# Sequence changes in a nanobody against a Rothia ATP-binding protein

Target, a Rothia ATP-binding protein or one domain of it: MEIKIGIRHISREVTLETKESVETIRTKVADAITNGSLLEITDDKGATTLVPGEQIGYVELGSEEKRRVGFGVGA

Starting nanobody: QVQLQESGGGLVQAGGSLRLSCAASGSDFITLADGWYRQAPGKQRELLASIKSDGRMNYADSVKDRFTISRDNAKNTVYLQINSLKPEDTAVYYCNSLVEGPYGRLFNYWGQGTQVTVSS

Modelled complex:
Amino acid sequence: MEIKIGIRHISREVTLETKESVETIRTKVADAITNGSLLEITDDKGATTLVPGEQIGYVELGSEEKRRVGFGVGA
Amino acid sequence: QVQLQESGGGLVQAGGSLRLSCAASGSDFITLADGWYRQAPGKQRELLASIKSDGRMNYADSVKDRFTISRDNAKNTVYLQINSLKPEDTAVYYCNSLVEGPYGRLFNYWGQGTQVTVSS
């Protein structure tokens, strides 16, 4: 699964490929933000990415576009 | 897009109390967690309290006996009750919300902040 992480005040997006599940990543992001700790994601090559929870702007899970159905998006 | 608006700050005497509110507005989102931070001039922003959608809460040791976080899900509003205020609690108080939007994107939104000033 490809994930993309936007970090506050940094224009460059972090992109990784991970074997961790959507559920695991969602839990890790919430924990990092709510505990004031580091988000730790291991990519498919065993490398580890660390992001301070307070610096996370957004996380895109399974970022690849599938056949999108048109939505009225408020955001 | 979600917008957060803090309110309830102001000037208060030492020993006093305030209730801070953070109202979330927008559409097509699910809140996963909310938090309260503060930042005094020249200091780093510090996490004070957080609450997850499952109800689990976390507090910084410096405030856990005086501050209480809570959430009203019907109003999409998170609160911070701040009691026994001291001059060192003077800061801008910010809320944040981690939300899930369409297509599985997670966003960490921040409010504009509300000033709390505690006089001795």

The site spans a target helix carrying Arg26, Val29, Ala30, Ile33 and Thr34, and a strand running from Gly57 to Leu61. The nanobody's third binding loop, CDR3, lies against both, while CDR2 meets the end of the helix. Residues are numbered sequentially along each chain, without an antibody numbering scheme.

All structures and outcomes here are computed, and none is measured. Each round is compared with the parent sequence, the best design up to that point.

## Round 1: Y103N

The binder's Tyr103, in CDR3, only grazes target Leu61. Replacing it with asparagine is predicted to be tolerated, with no clear change, and the parent sequence stays. Asn103 has no lasting contact, suggesting that the ring contributes little.

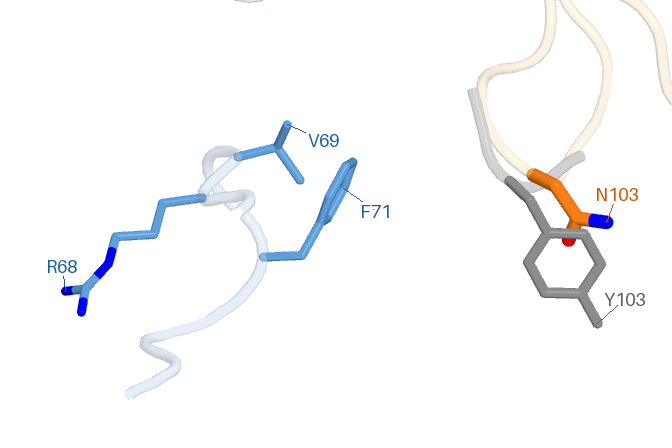
Y103N near target Arg68, Val69 and Phe71, with the old side chain gray, the new one orange and target residues blue. Dashes in these pictures mark polar contacts in a single prediction; the text follows the consensus of the predictions, so the two can differ.

## Round 2: S27E + L32Y + L98T + F107Y

In CDR1, Ser27 has no stable contact and Leu32 rests against target Arg26. In CDR3, Leu98 covers target Val29, Ala30 and Ile33, while Phe107 meets target Tyr58.

The set is predicted to be severely damaging and is discarded. No reliable complex emerges. Threonine may be too short and polar for the nonpolar patch under Leu98, though any of the four substitutions could contribute.

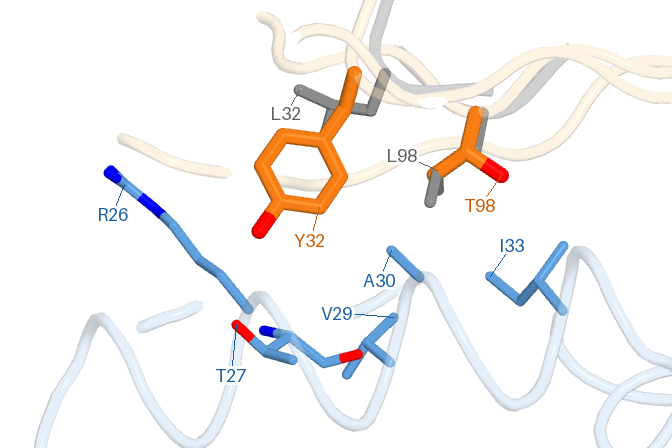
L98T and L32Y near target Arg26, Val29, Ala30 and Ile33.

## Round 3: L32A + G104F + F107Y + N108S

Leu32 and Phe107 contact target Arg26 and Tyr58, respectively, and CDR3's Gly104 skims target Val59 and Leu61. Nearby, the binder's Asn108 touches target Ile33 and Gly57 and hydrogen-bonds to the backbone of Ile56 and Gly57.

A large predicted loss leaves the parent sequence in place. The binding arrangement is uncertain, but shortening residues 32 and 108 plausibly removes useful contact.

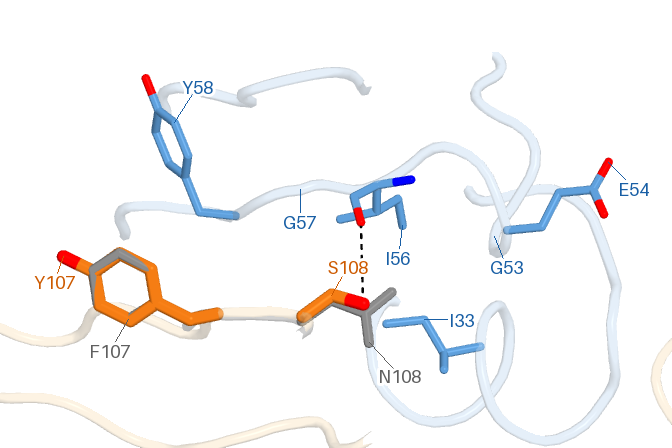
N108S and F107Y near target Ile33, Ile56, Gly57 and Tyr58.

## Round 4: G104H

Here only Gly104 changes, where CDR3 brushes target Val59 and Leu61. Histidine is predicted to be advantageous, and the variant becomes the parent sequence.

His104 lies against target Leu61 and forms a backbone-to-backbone hydrogen bond with it. Glycine is very flexible, so adding a side chain may both supply contact surface and steady the loop beside the strand.

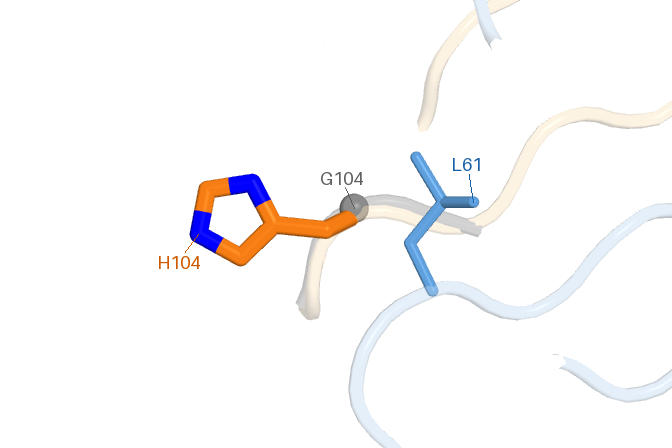
G104H beside target Leu61.

## Round 5: K52Y + L98K + L106Y + N108D

CDR2's Lys52 forms a salt bridge with target Asp31 and touches Thr34. In CDR3, Leu98 covers the helix and Asn108 bonds to the target backbone. Leu106 nestles against target Arg26, Val29 and Val59, sharing a backbone hydrogen bond with the last.

The combination brings a large predicted loss and is dropped. No dependable structure is available, but placing charges beside nonpolar target Ile33 is probably costly, since they must shed water.

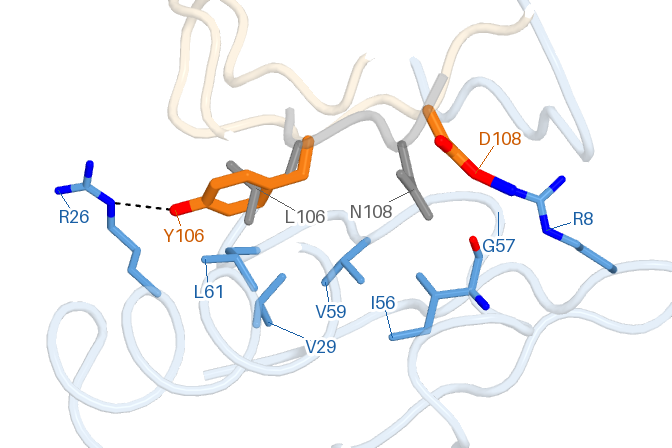
L106Y and N108D near target Arg26, Val29, Gly57 and Val59.

## Round 6: K52R + N58L + N96E + F107R

In CDR2, Lys52 pairs with target Asp31 and Asn58 hydrogen-bonds to the backbone of target Thr34. In CDR3, Asn96 grazes target Ile33 and Phe107 rests on target Tyr58.

These substitutions are predicted to be damaging and are not kept. Arg52 retains the salt bridge and reaches target Ala30, but Leu58 trades its hydrogen bond for contact with target Asn35. Glu96 and Arg107 touch the target only lightly. Although neighboring hydrogen bonds rearrange, they may not make up for the lost aromatic packing and the bond from Asn58.

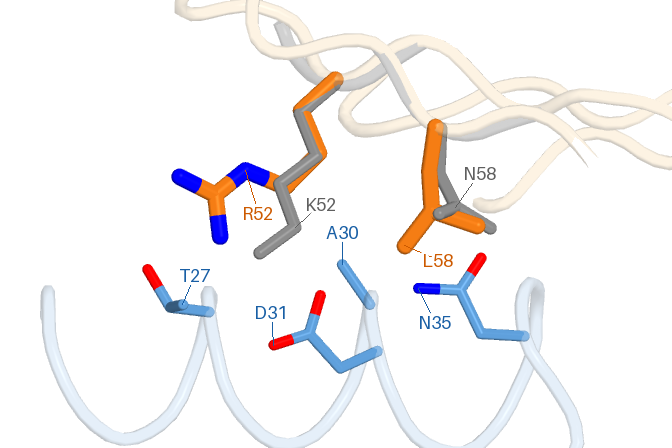
K52R and N58L near target Ala30, Asp31 and Asn35, with the parent overlaid on the variant's pose.

## Round 7: L32A + A33Y + S50N + L98Q

The binder's Leu32 and Leu98 lie on the target helix. CDR1's Ala33 just reaches target Thr34, whose backbone hydrogen-bonds with CDR2's Ser50.

This variant is predicted to be strongly damaging, so the parent sequence stands. Its placement is unresolved. Polar glutamine may suit the nonpolar helix face poorly, and Tyr33 may crowd it.

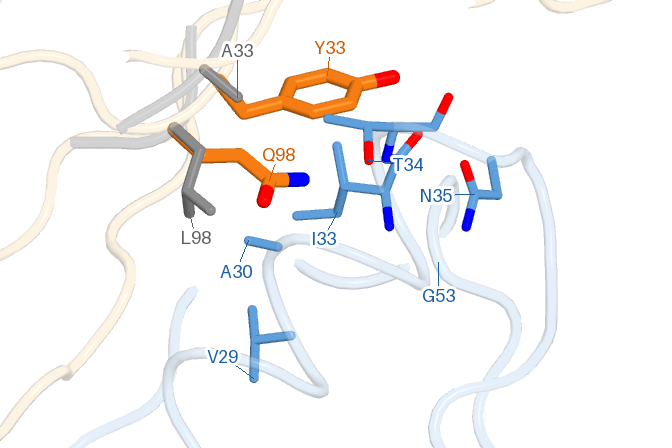
L98Q and A33Y near target Val29, Ala30, Ile33 and Thr34, overlaid on the parent's pose.

## Round 8: L98F + L106R

Both CDR3 leucines touch target Val29. Leu98 also covers target Ala30 and Ile33, and Leu106 meets target Arg26 and Val59.

The predicted loss is large, and the pair is rejected. Without a trustworthy complex, the cause remains open: phenylalanine may be too bulky, or Arg106 may be repelled by target Arg26 while bringing charge into a nonpolar recess.

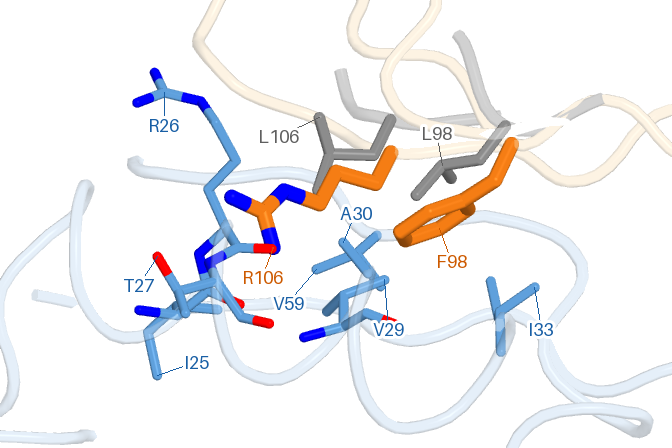
L106R and L98F near target Arg26, Val29, Ile33 and Val59, overlaid on the parent's pose.

## Round 9: I30T

Ile30, in CDR1, makes no persistent target contact. Threonine is predicted to be tolerated, with essentially no change, and the parent sequence remains. Thr30 also stays clear of the target, which probably explains the indifference.

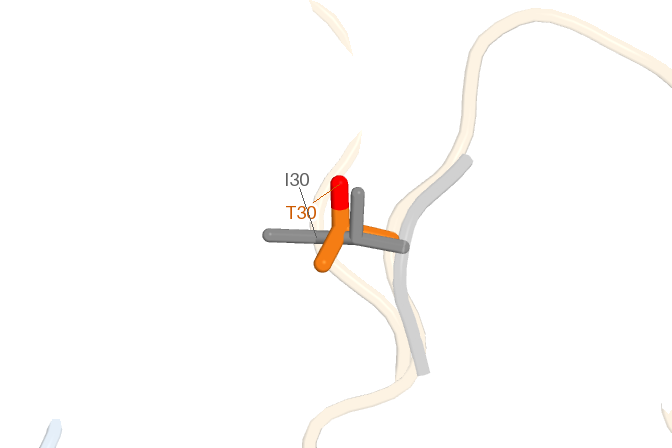
I30T, with no target residue close enough to draw.

## Round 10: D34R + G101L

Neither Asp34 in CDR1 nor Gly101 in CDR3 stays in contact with the target. Together, the substitutions yield a predicted gain and enter the parent sequence.

The new side chains make no stable contacts either. Elsewhere, His104 reaches target Val22 and Lys52 settles against target Asp31, while several interactions disappear, including Asn108's bond to target Ile56. An indirect effect on loop shape is possible, but the contacts do not clearly explain the gain.

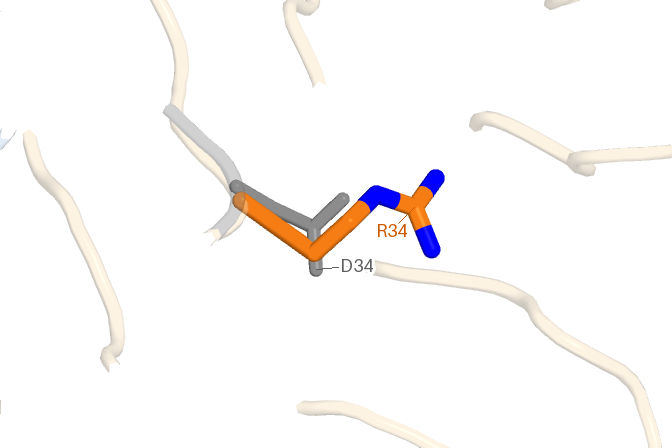
D34R, with no target residue close enough to draw.

## Round 11: I30T + A33V + K52N + R56Y

Ile30 in CDR1 and Arg56 in CDR2 have no regular target partners. The binder's Ala33 grazes target Thr34, while Lys52 touches Thr34 and pairs with target Asp31.

The set is predicted to be advantageous, and all four substitutions carry forward. Val33 now covers target Ala30, Ile33 and Thr34, and Tyr56 rests against Thr34 too. Thr30 remains out of contact, and Asn52 gives up the salt bridge. Added packing on the helix probably outweighs that exposed charge pair, though no single substitution can be credited.

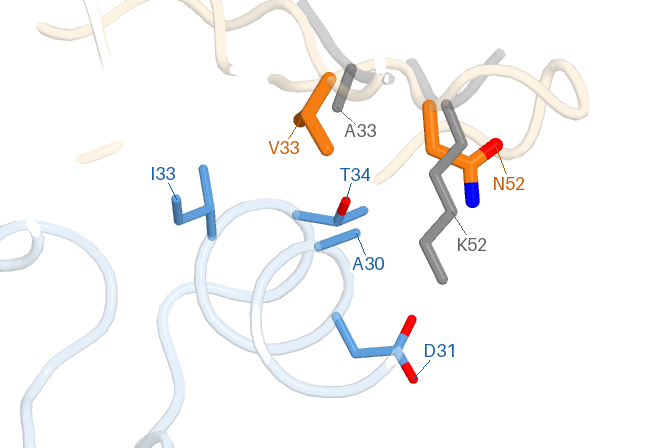
A33V and K52N near target Ala30, Asp31, Ile33 and Thr34.

## Round 12: R105N + L106S

In CDR3, Arg105 lies against target Glu60, and Leu106 sits among target Arg26, Val29 and Val59. Changing both is predicted to be severely damaging, and neither substitution is retained.

No convincing complex forms in the model. Serine could leave the space between helix and strand unfilled, while asparagine removes a positive charge beside target Glu60.

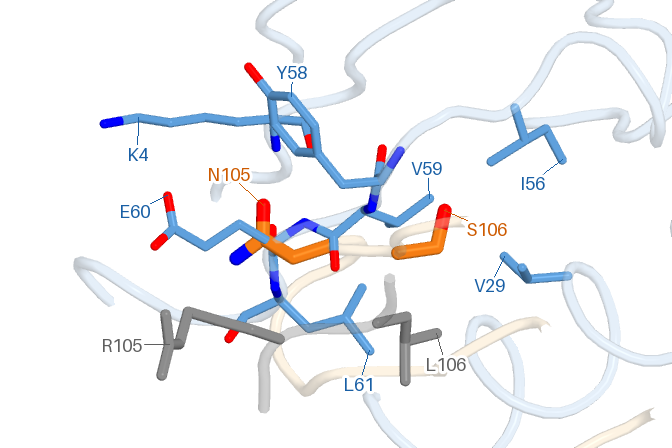
L106S and R105N near target Val29, Val59 and Glu60, overlaid on the parent's pose.

## Round 13: Y56T + E100Q + H104V + F107S

CDR2's Tyr56 touches target Thr34. In CDR3, Glu100 forms a salt bridge with target Arg26, His104 meets target Val22 and Leu61, and Phe107 rests on target Tyr58.

The result is a predicted loss, so the parent sequence holds. Thr56 and Ser107 make only glancing contact, and Gln100 replaces the salt bridge with a hydrogen bond. Val104 misses target Val22 but keeps the backbone bond to Leu61, which therefore does not require histidine. Several small sacrifices probably add up.

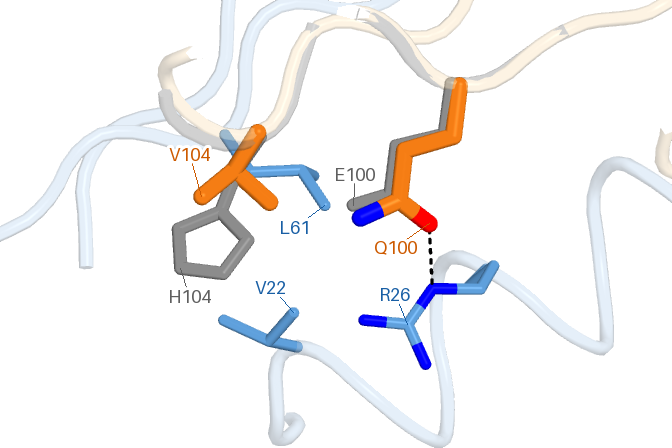
H104V and E100Q near target Val22, Arg26 and Leu61.

## Round 14: V33L + S50N + N58S + N108H

The binder's Val33 covers target Ala30, Ile33 and Thr34, while Ser50 and Asn58 hydrogen-bond to the Thr34 backbone. Its Asn108 bonds to target Ile56 and Gly57.

A large predicted loss rules this variant out. Asn50 and His108 preserve their hydrogen bonds, and His108 even reaches target Glu54. However, Leu33 loses target Ala30, Ser58 loses its bond, and Tyr56 leaves target Thr34. A looser hold on the helix may contribute, but hardly explains so steep a drop.

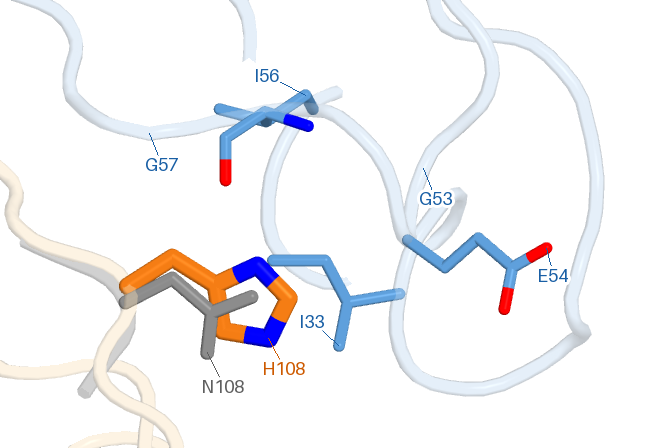
N108H near target Ile33, Glu54, Ile56 and Gly57.

## Round 15: L32I + Y103D + F107R + N108P

The binder's Leu32 touches target Arg26, Tyr103 grazes target Leu61, and Phe107 meets target Tyr58. Its Asn108 hydrogen-bonds to target Ile56 and Gly57.

The combination is predicted to be strongly damaging and is set aside. Ile32 and Arg107 keep their partners, and Asp103 brushes the like-charged target Glu60. Pro108 loses both hydrogen bonds, and Val33 comes off the helix. Proline has no backbone NH to donate, so disrupted strand pairing is a likely contributor.

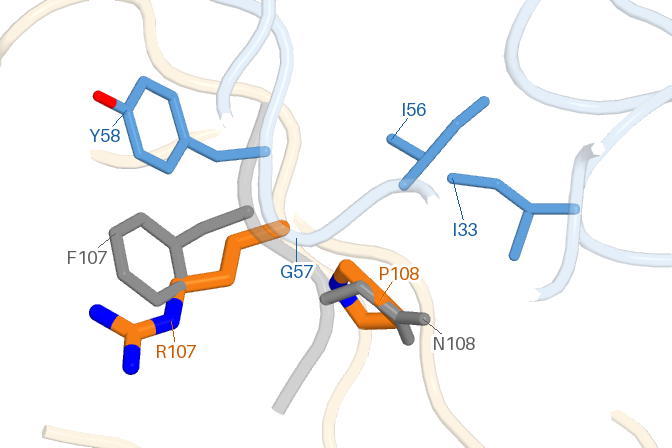
N108P and F107R near target Ile33, Ile56, Gly57 and Tyr58.

## Round 16: S50T + Y56W + R105L + L106G

CDR2's Ser50 and Tyr56 both contact target Thr34. In CDR3, Arg105 meets target Glu60, and Leu106 bridges helix and strand.

Together these give a large predicted loss, and the parent sequence is unchanged. The variant cannot be placed with confidence. Glycine may leave a cavity and loosen the backbone beside target Val59, though the other substitutions could also matter.

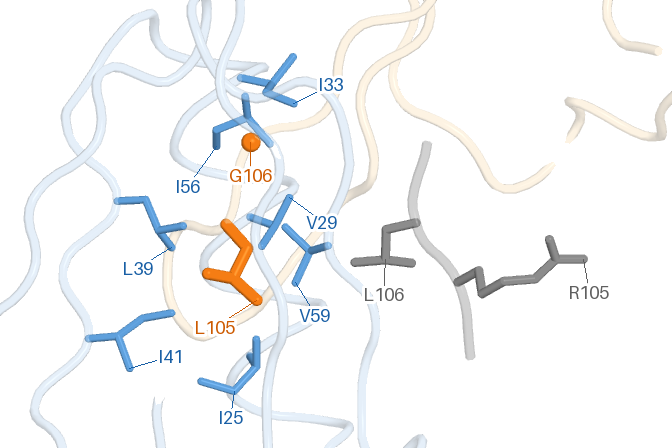
L106G and R105L near target Val29, Ile33 and Val59, overlaid on the parent's pose.

## What the target favors

The best design comes from round 11 and carries I30T + A33V + D34R + K52N + R56Y + G101L + G104H. It shows a large predicted gain over the start, with a confidently modelled interface.

Final nanobody: QVQLQESGGGLVQAGGSLRLSCAASGSDFTTLVRGWYRQAPGKQRELLASINSDGYMNYADSVKDRFTISRDNAKNTVYLQINSLKPEDTAVYYCNSLVELPYHRLFNYWGQGTQVTVSS

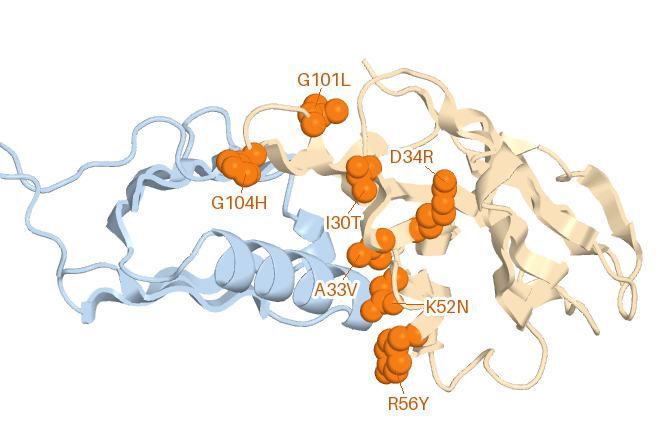
The final complex, with the target pale blue, the binder pale orange and side chains that differ from the start as orange spheres.

The predictions favor a nonpolar core, with binder Leu98 on target Val29, Ala30 and Ile33, and Leu106 between helix and strand. Every variant altering either leucine fares far worse, although none changes it alone.

Along the strand, they favor backbone hydrogen bonds from binder residues 104, 106 and 108 to target Leu61, Val59 and Gly57. His104 is the only substitution with a predicted gain by itself. The preferred designs also keep aromatic Phe107 against target Tyr58, acidic Glu100 against target Arg26, and basic Arg105 beside target Glu60.

Around target Thr34, the models favor packing from a compact Val33 and an aromatic Tyr56, with polar Ser50 and Asn58 bonding to the target backbone. The salt bridge to target Asp31 appears dispensable, and binder positions 30 and 103 accept smaller polar residues. The predictions argue against charging, shrinking or enlarging the core leucines, placing proline at binder position 108, or giving up the contacts around Thr34.